# Designing a minibinder against an ArsR family regulator

A phenylalanine on a helix near the N-terminus marks this site, amid hydrophobic side chains bordered by arginine and aspartates. The target is an ArsR family DNA-binding transcriptional regulator from Actinomycetes, possibly one domain of it.

Target sequence: MTDFDADSWAARFTLLSDPTRLRLVAEMHAHPGSTVAELAAAVGITENAASQSIRALRDQGWVRSEKAGRMVRYEVVGDAIVHRILHDIIGVGHIAPGHGHDHAHP

Starting minibinder, 85 residues: LPPLSPAEERAHLALAGLFLVVLARKSPRGRRFLRRLLRRYGAEGAADADDEDADVDIRAMAEVMEEHPEAAYRELSAWWREQNQ

A model of the two together, with the target as the first chain:
């Protein structure tokens, strides 16, 4: 059972509610261990913009980084409840925009 | 997806619902729905604002999600699906 701190979770969710950040987290959830370059390409933003958003996500405890040689790889933190929350909110479809437009019209 | 205990299922639903609240309160229609939900499940007076632009009390909504996680999450997600039809 988690300690439910409404103020802390509301702040974390407010950060995550940005469409670009949500798409980045969704990509990391689907493909753990992605690099900034891979995430930027998948979401369709610059590497600088992706790096800035990922830093914010890491600072708020949504994602973690791991060095693999000279590369840094990112994934969602390992908390089972966090993974289930992300699965539910990403899976609602209308909340994670941005996949249907580019996906359907290559 | 890892399986969750019944207690973890309730906690996860409350938190997933809170995220849907954060998204819904960004629009006037969403805030109107959340105030309706507060009237149904929330503490007396929590939904008094007549102003569609008034922010919704996140602590009051969190309390609703903690006390009624299954019912409130069901209503929130159903409302969201209707907005996309």

All structures and binding effects here are model predictions, and experiments might tell a different story.

That phenylalanine is target Phe13, and binder helix 1 meets it with Leu15, Leu18, Phe19 and Val22. The beginning of this helix faces target Arg84, while binder helix 3 reaches target Phe4, Ala6 and Asp7. Each round changes the current lead, initially the starting design, and is judged against it. Only improvements are carried forward.

## Helix 1 and its flanking contacts

Round 1 makes A7G/V22K/A62V, and the variant is predicted to bind more weakly. In the current lead, Val22 rests on target Phe13 and Thr14, Ala62 meets target Phe4 and Ala6, and Ala7 has no lasting contact. The variant cannot be placed reliably, so its contacts are unknown. Burying lysine's charge could be costly, but the other changes may contribute.

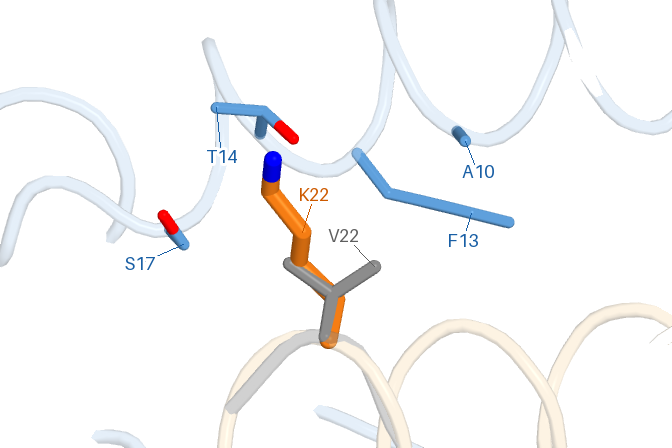
V22K overlaid on the earlier pose, with the old side chain gray, the new one orange, and target Ala10, Phe13, Thr14 and Ser17 blue. Here and below, any dashes link polar atoms that lie close in one sampled model; the description keeps to bonds found in a majority of the models.

Round 2, L18Q/L20V, is less likely to bind, by the model. Binder Leu18 lies against target Phe4 and Phe13, whereas Leu20 has no steady partner. No dependable pose emerges, though a polar amide plausibly suits those rings less well than leucine.

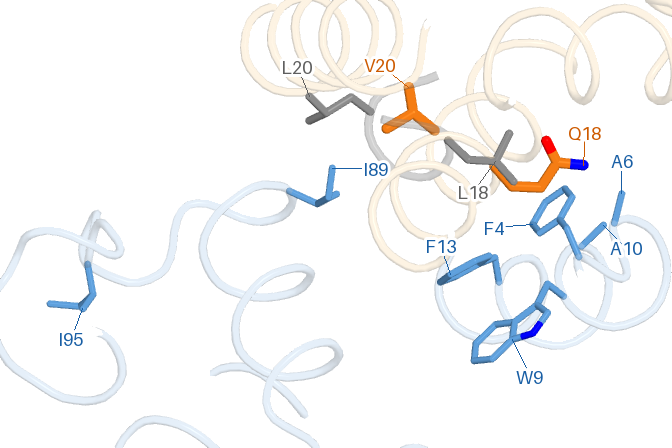
L18Q/L20V, with target Phe4, Trp9, Phe13 and Ile89.

With E8Y/R59M/Y73D, round 3 weakens predicted binding. Binder Arg59 forms a salt bridge with target Asp7, while Glu8 and Tyr73 only graze target Ile81 and Asp88, respectively. Methionine cannot keep that bridge, and Asp73 might repel target Asp88, but the new arrangement is uncertain.

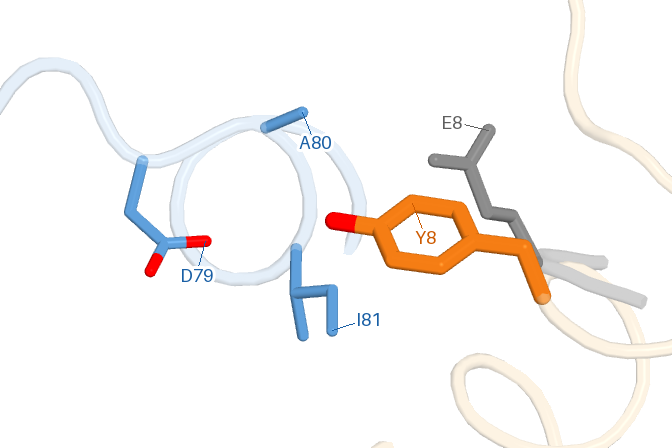
E8Y beside target Asp79, Ala80 and Ile81.

Round 4 brings L4I/K26F, which is expected to bind more weakly. Binder Leu4 leans on target Arg84, and Lys26 hydrogen-bonds to target Ser17, including its backbone. Phenylalanine's ring cannot make those bonds, a possible explanation that a double change without a reliable pose cannot confirm.

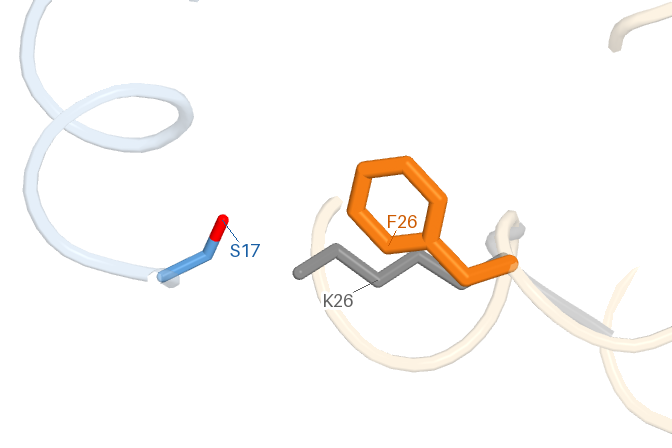
K26F overlaid on the earlier pose, beside target Ser17.

In round 5, E9N leaves predicted binding about the same and is not kept. Binder Glu9 pairs with target Arg84, and neutral asparagine cannot form that salt bridge. Although the variant's placement is unresolved, this suggests the bridge adds little, as is common for charge pairs exposed to water.

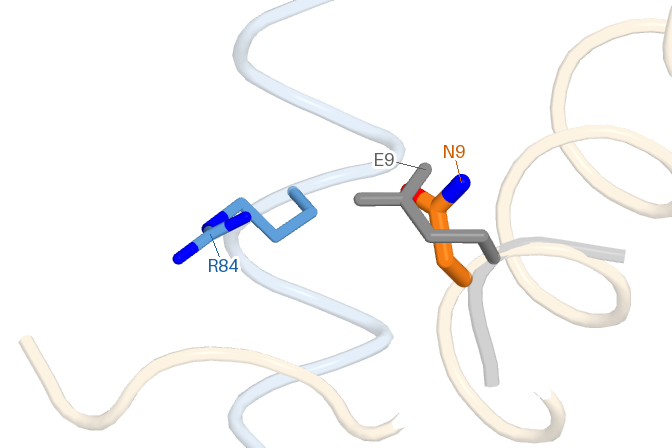
E9N beside target Arg84.

## Around target Phe13

Round 6, F19M/N84L, makes binding less likely, by the model. Binder Phe19 nestles among target Phe13, Leu16, Ser17, Leu22 and Ile89, while binder Asn84 makes no stable contact. Suspicion falls on the lost ring, though there is no trustworthy new structure to inspect.

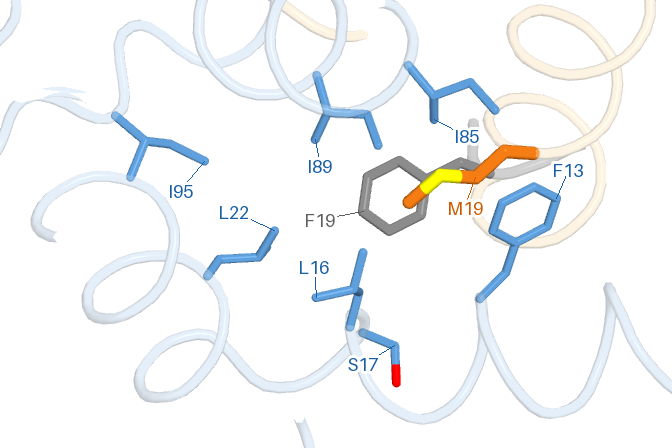
F19M among target Phe13, Leu16, Ser17, Leu22 and Ile89.

Round 7 makes F19I alone, and predicted binding is weaker. The pose is uncertain, but this time the loss belongs to binder position 19. Isoleucine is also hydrophobic, so the patch between target Phe13 and Ile89 seems to need phenylalanine's reach or flat shape.

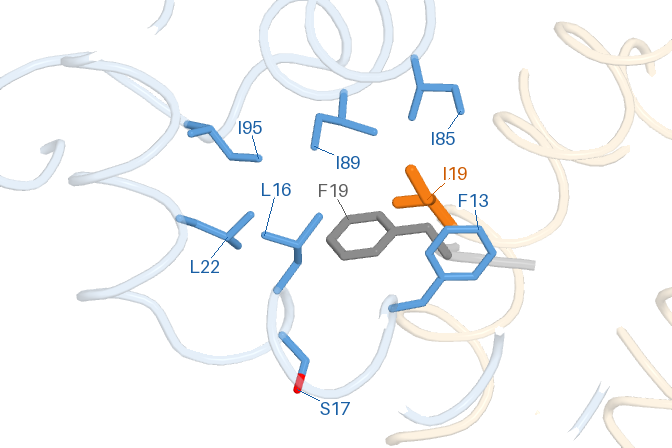
F19I among target Phe13, Leu16, Leu22 and Ile89.

L18M, in round 8, is predicted to bind more weakly. Even this conservative replacement for the leucine on target Phe4 and Phe13 yields no convincing pose. Branched leucine may fit those rings better than methionine, which has more flexibility to lose on binding.

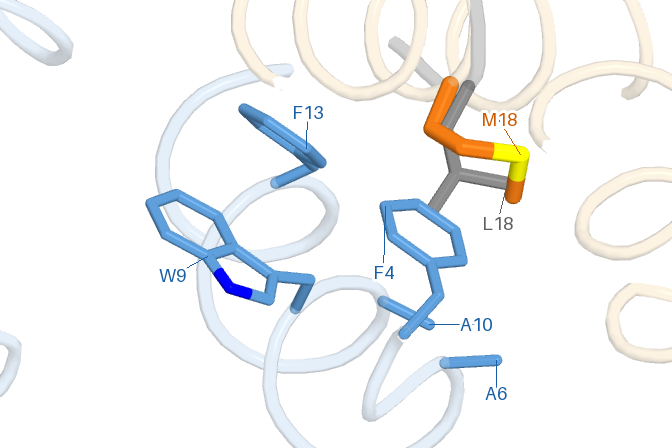
L18M near target Phe4, Trp9 and Phe13.

Round 9 combines A7V/V22P/K26S, and the model finds binding less likely. Proline could distort helix 1 just where Val22 meets target Phe13 and Thr14, and serine may be too short to reproduce Lys26's bonds to target Ser17. Binder Ala7 has no regular contact to lose. Without a settled pose, these explanations remain inferences.

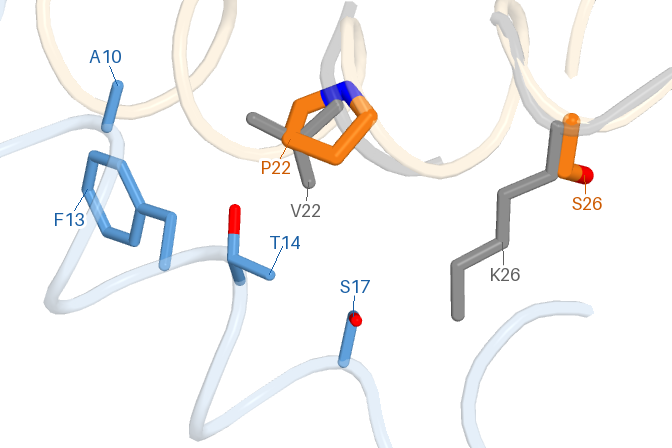
V22P/K26S overlaid on the earlier pose, with target Phe13, Thr14 and Ser17.

For round 10, L1K/L18Q/F19V, the prediction is weaker binding. The changes remove Leu1, which touches target His87, and both Leu18 and Phe19 beside target Phe13. The new contacts cannot be assigned, but a polar residue at 18 and a small one at 19 probably cover that hydrophobic surface poorly.

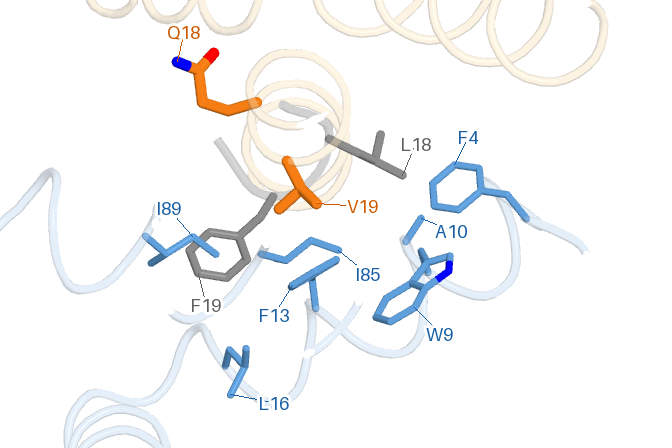
L18Q/F19V, with target Phe4, Phe13, Leu16 and Ile89.

Round 11, V22Y, is less likely to bind, by the model. Valine fits against target Phe13 and Thr14, while the tyrosine variant has no well-defined placement. Crowding is a reasonable guess, and a preference for a compact side chain that tolerates a helix also fits the lysine and proline variants.

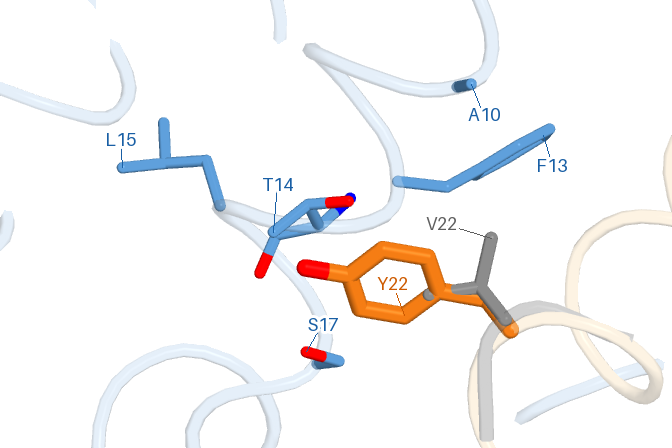
V22Y overlaid on the earlier pose, with target Ala10, Phe13, Thr14 and Ser17.

## The edge at target Ile81 and Arg84

Round 12 introduces L4V/E9R, and computed binding weakens. Binder Leu4 and Glu9 both engage target Arg84; the changes shorten one and reverse the other's charge. Since neutralizing Glu9 makes little difference, repulsion may matter more than the missing bridge, though the pose is unreliable and L4V could contribute.

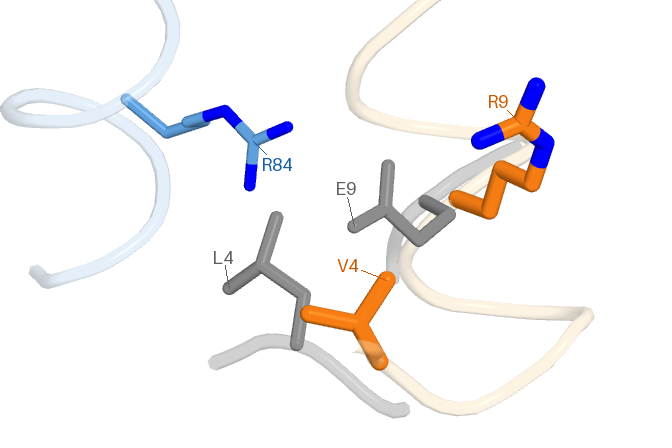
L4V/E9R overlaid on the earlier pose, beside target Arg84.

Round 13 introduces H12F/A14I, which is predicted to bind far more tightly and becomes the current lead. His12 lay against target Arg84, Ile85 and Asp88, hydrogen-bonding to the aspartate; Phe12 gives up that bond but stays on Arg84 and Ile85. Ile14 settles against target Phe4, which alanine only brushed.

Elsewhere, binder Leu20 reaches target Ile89, while the Glu9 bridge disappears and binder Leu15 and Phe19 lose target Ile85 and Ser17, respectively. Better hydrophobic burial apparently outweighs these losses, but neither change can be credited alone.

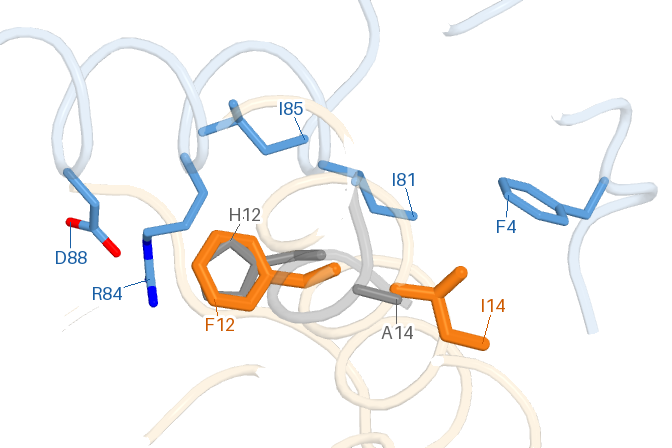
H12F/A14I, with target Phe4, Arg84, Ile85 and Asp88.

A11E, in round 14, is more likely to bind, by the model, and is carried forward. Alanine scarcely reached target Ile81, whereas glutamate lies against it, presumably using its methylene groups. Binder Glu9 regains its bridge to target Arg84, and binder Ile58 meets target Ala6. The benefit may come from added reach, a small resettling of the binder, or both.

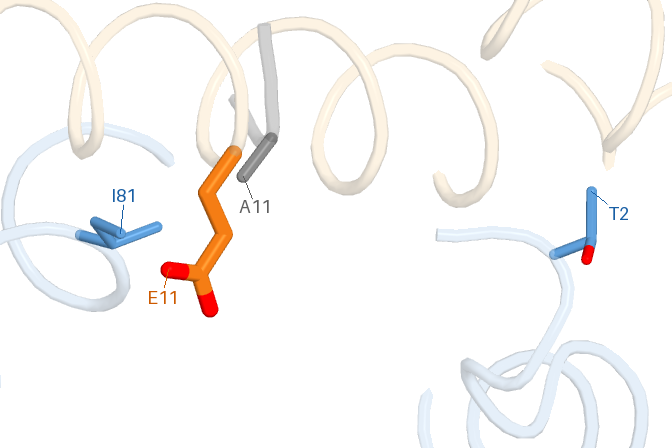
A11E, with target Thr2 and Ile81.

Round 15 makes L4R/E9R, which is predicted to bind more weakly. Leu4 touched target Ala80 and Arg84; Arg4 still meets Arg84 but brings a like charge close to it. Binder Arg9 loses the salt bridge and finds no replacement. Binder Leu1, Glu8 and Ile58 also leave target His87, Ile81 and Ala6, respectively, consistent with repulsion unsettling the interface.

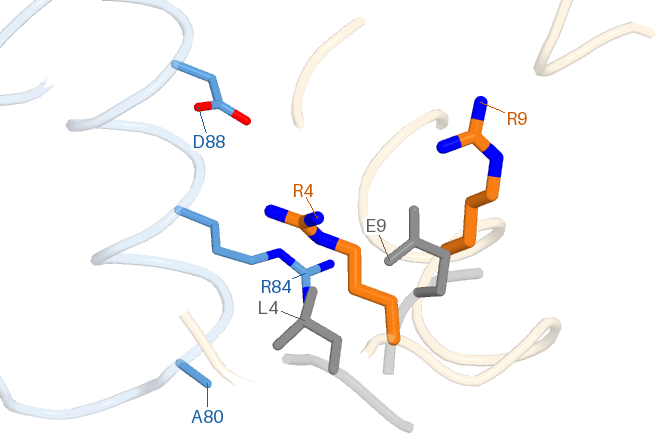
L4R/E9R near target Ala80, Arg84 and Asp88.

## From target Trp9 across to Asp88 and Ile89

Round 16, L15M/L18K, is far less likely to bind, by the model. Both leucines covered target Trp9 and Phe13, with Leu18 also on target Phe4. Met15 shifts to target Ile81 and Ile85, and Lys18 retains only Phe13. Binder Ala16 gains target Ile89, but other contacts vanish, including that of Ile14 with target Phe4. Uncovering the aromatic cluster while placing a charge beside it probably explains the drop.

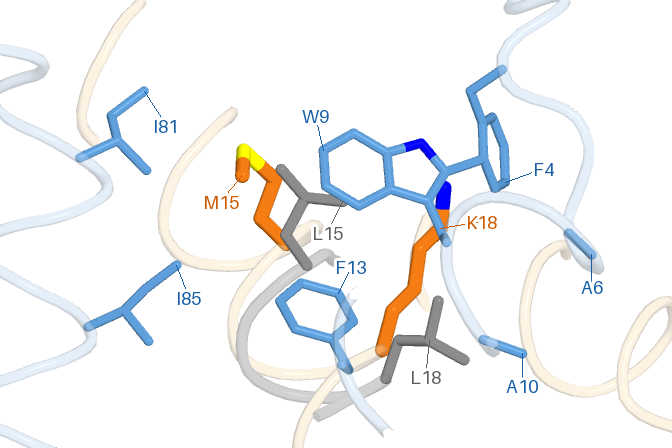
L15M/L18K, with target Phe4, Trp9, Phe13, Ile81 and Ile85.

With L4D/L20K/S27T, round 17 tightens predicted binding, and all three changes enter the current lead. Lys20 preserves leucine's contact with target Ile89 and adds a salt bridge to target Asp88, a natural fit for a hydrocarbon chain with a charged tip. Asp4 gives up target Ala80 and Arg84, and binder position 27 stays unengaged.

Binder Leu1 and Glu8 lose their contacts, while Leu15 gains target Ile85, Leu23 gains target Ile89, and Tyr73 hydrogen-bonds to target Asp88. The new bridge is an attractive explanation, although its effect is not isolated.

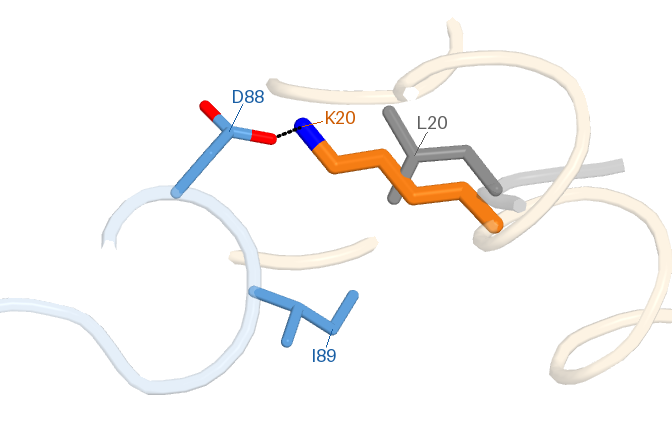
L20K beside target Asp88 and Ile89.

Round 18, A16G/E82R, is about as likely to bind as the current lead, by the model, and is not kept. Gly16 skims target Ile85 and Asp88 as alanine did, and binder position 82 has no steady partner either way. Binder Ile14 picks up target Met1 while Leu23 loses target Ile89, perhaps an even trade.

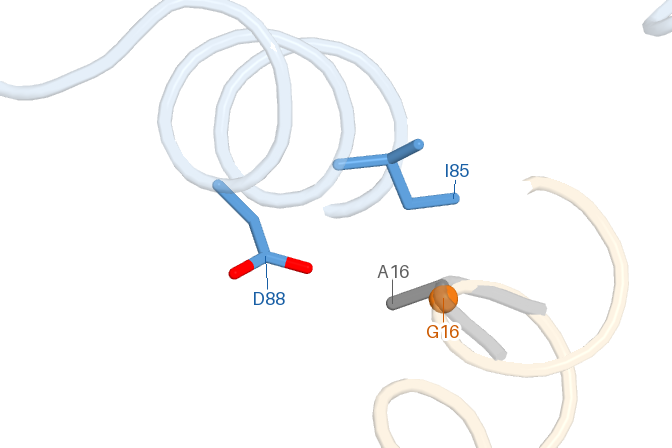
A16G near target Ile85 and Asp88.

## The interface as a whole

The best design comes from round 17 and carries L4D/A11E/H12F/A14I/L20K/S27T. It is predicted to bind far more tightly than the start, with a confidently modelled interface.

Final sequence: LPPDSPAEEREFLILAGLFKVVLARKTPRGRRFLRRLLRRYGAEGAADADDEDADVDIRAMAEVMEEHPEAAYRELSAWWREQNQ

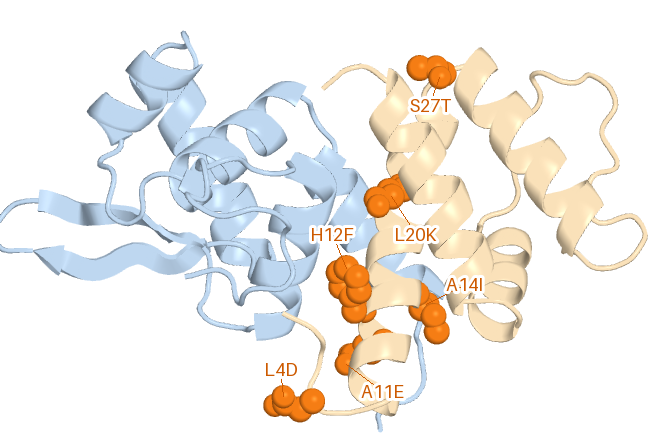
The final complex, with the target pale blue, the binder pale orange, and side chains that differ from the start as orange spheres.

The predictions favor a hydrophobic face on helix 1: leucines at 15 and 18 over the target's aromatic cluster of Phe4, Trp9 and Phe13, phenylalanine at 19 between target Phe13 and Ile89, and compact valine at 22. They favor extending that face with binder Phe12 and Ile14 together, against target Ile85 and Phe4, and lengthening position 11 to glutamate.

Around the rim, the favored design pairs binder Lys20 and Tyr73 with target Asp88, Lys26 with target Ser17, Arg59 with target Asp7, and Trp80 with the backbone of target Ile89, though none of these is tested alone. The binder's N-terminal loop contacts and Glu9 bridge appear more dispensable. The predictions argue against positive charge facing target Arg84, polar or more flexible side chains at binder position 18, losing the ring at 19, and bulk, charge or proline at 22.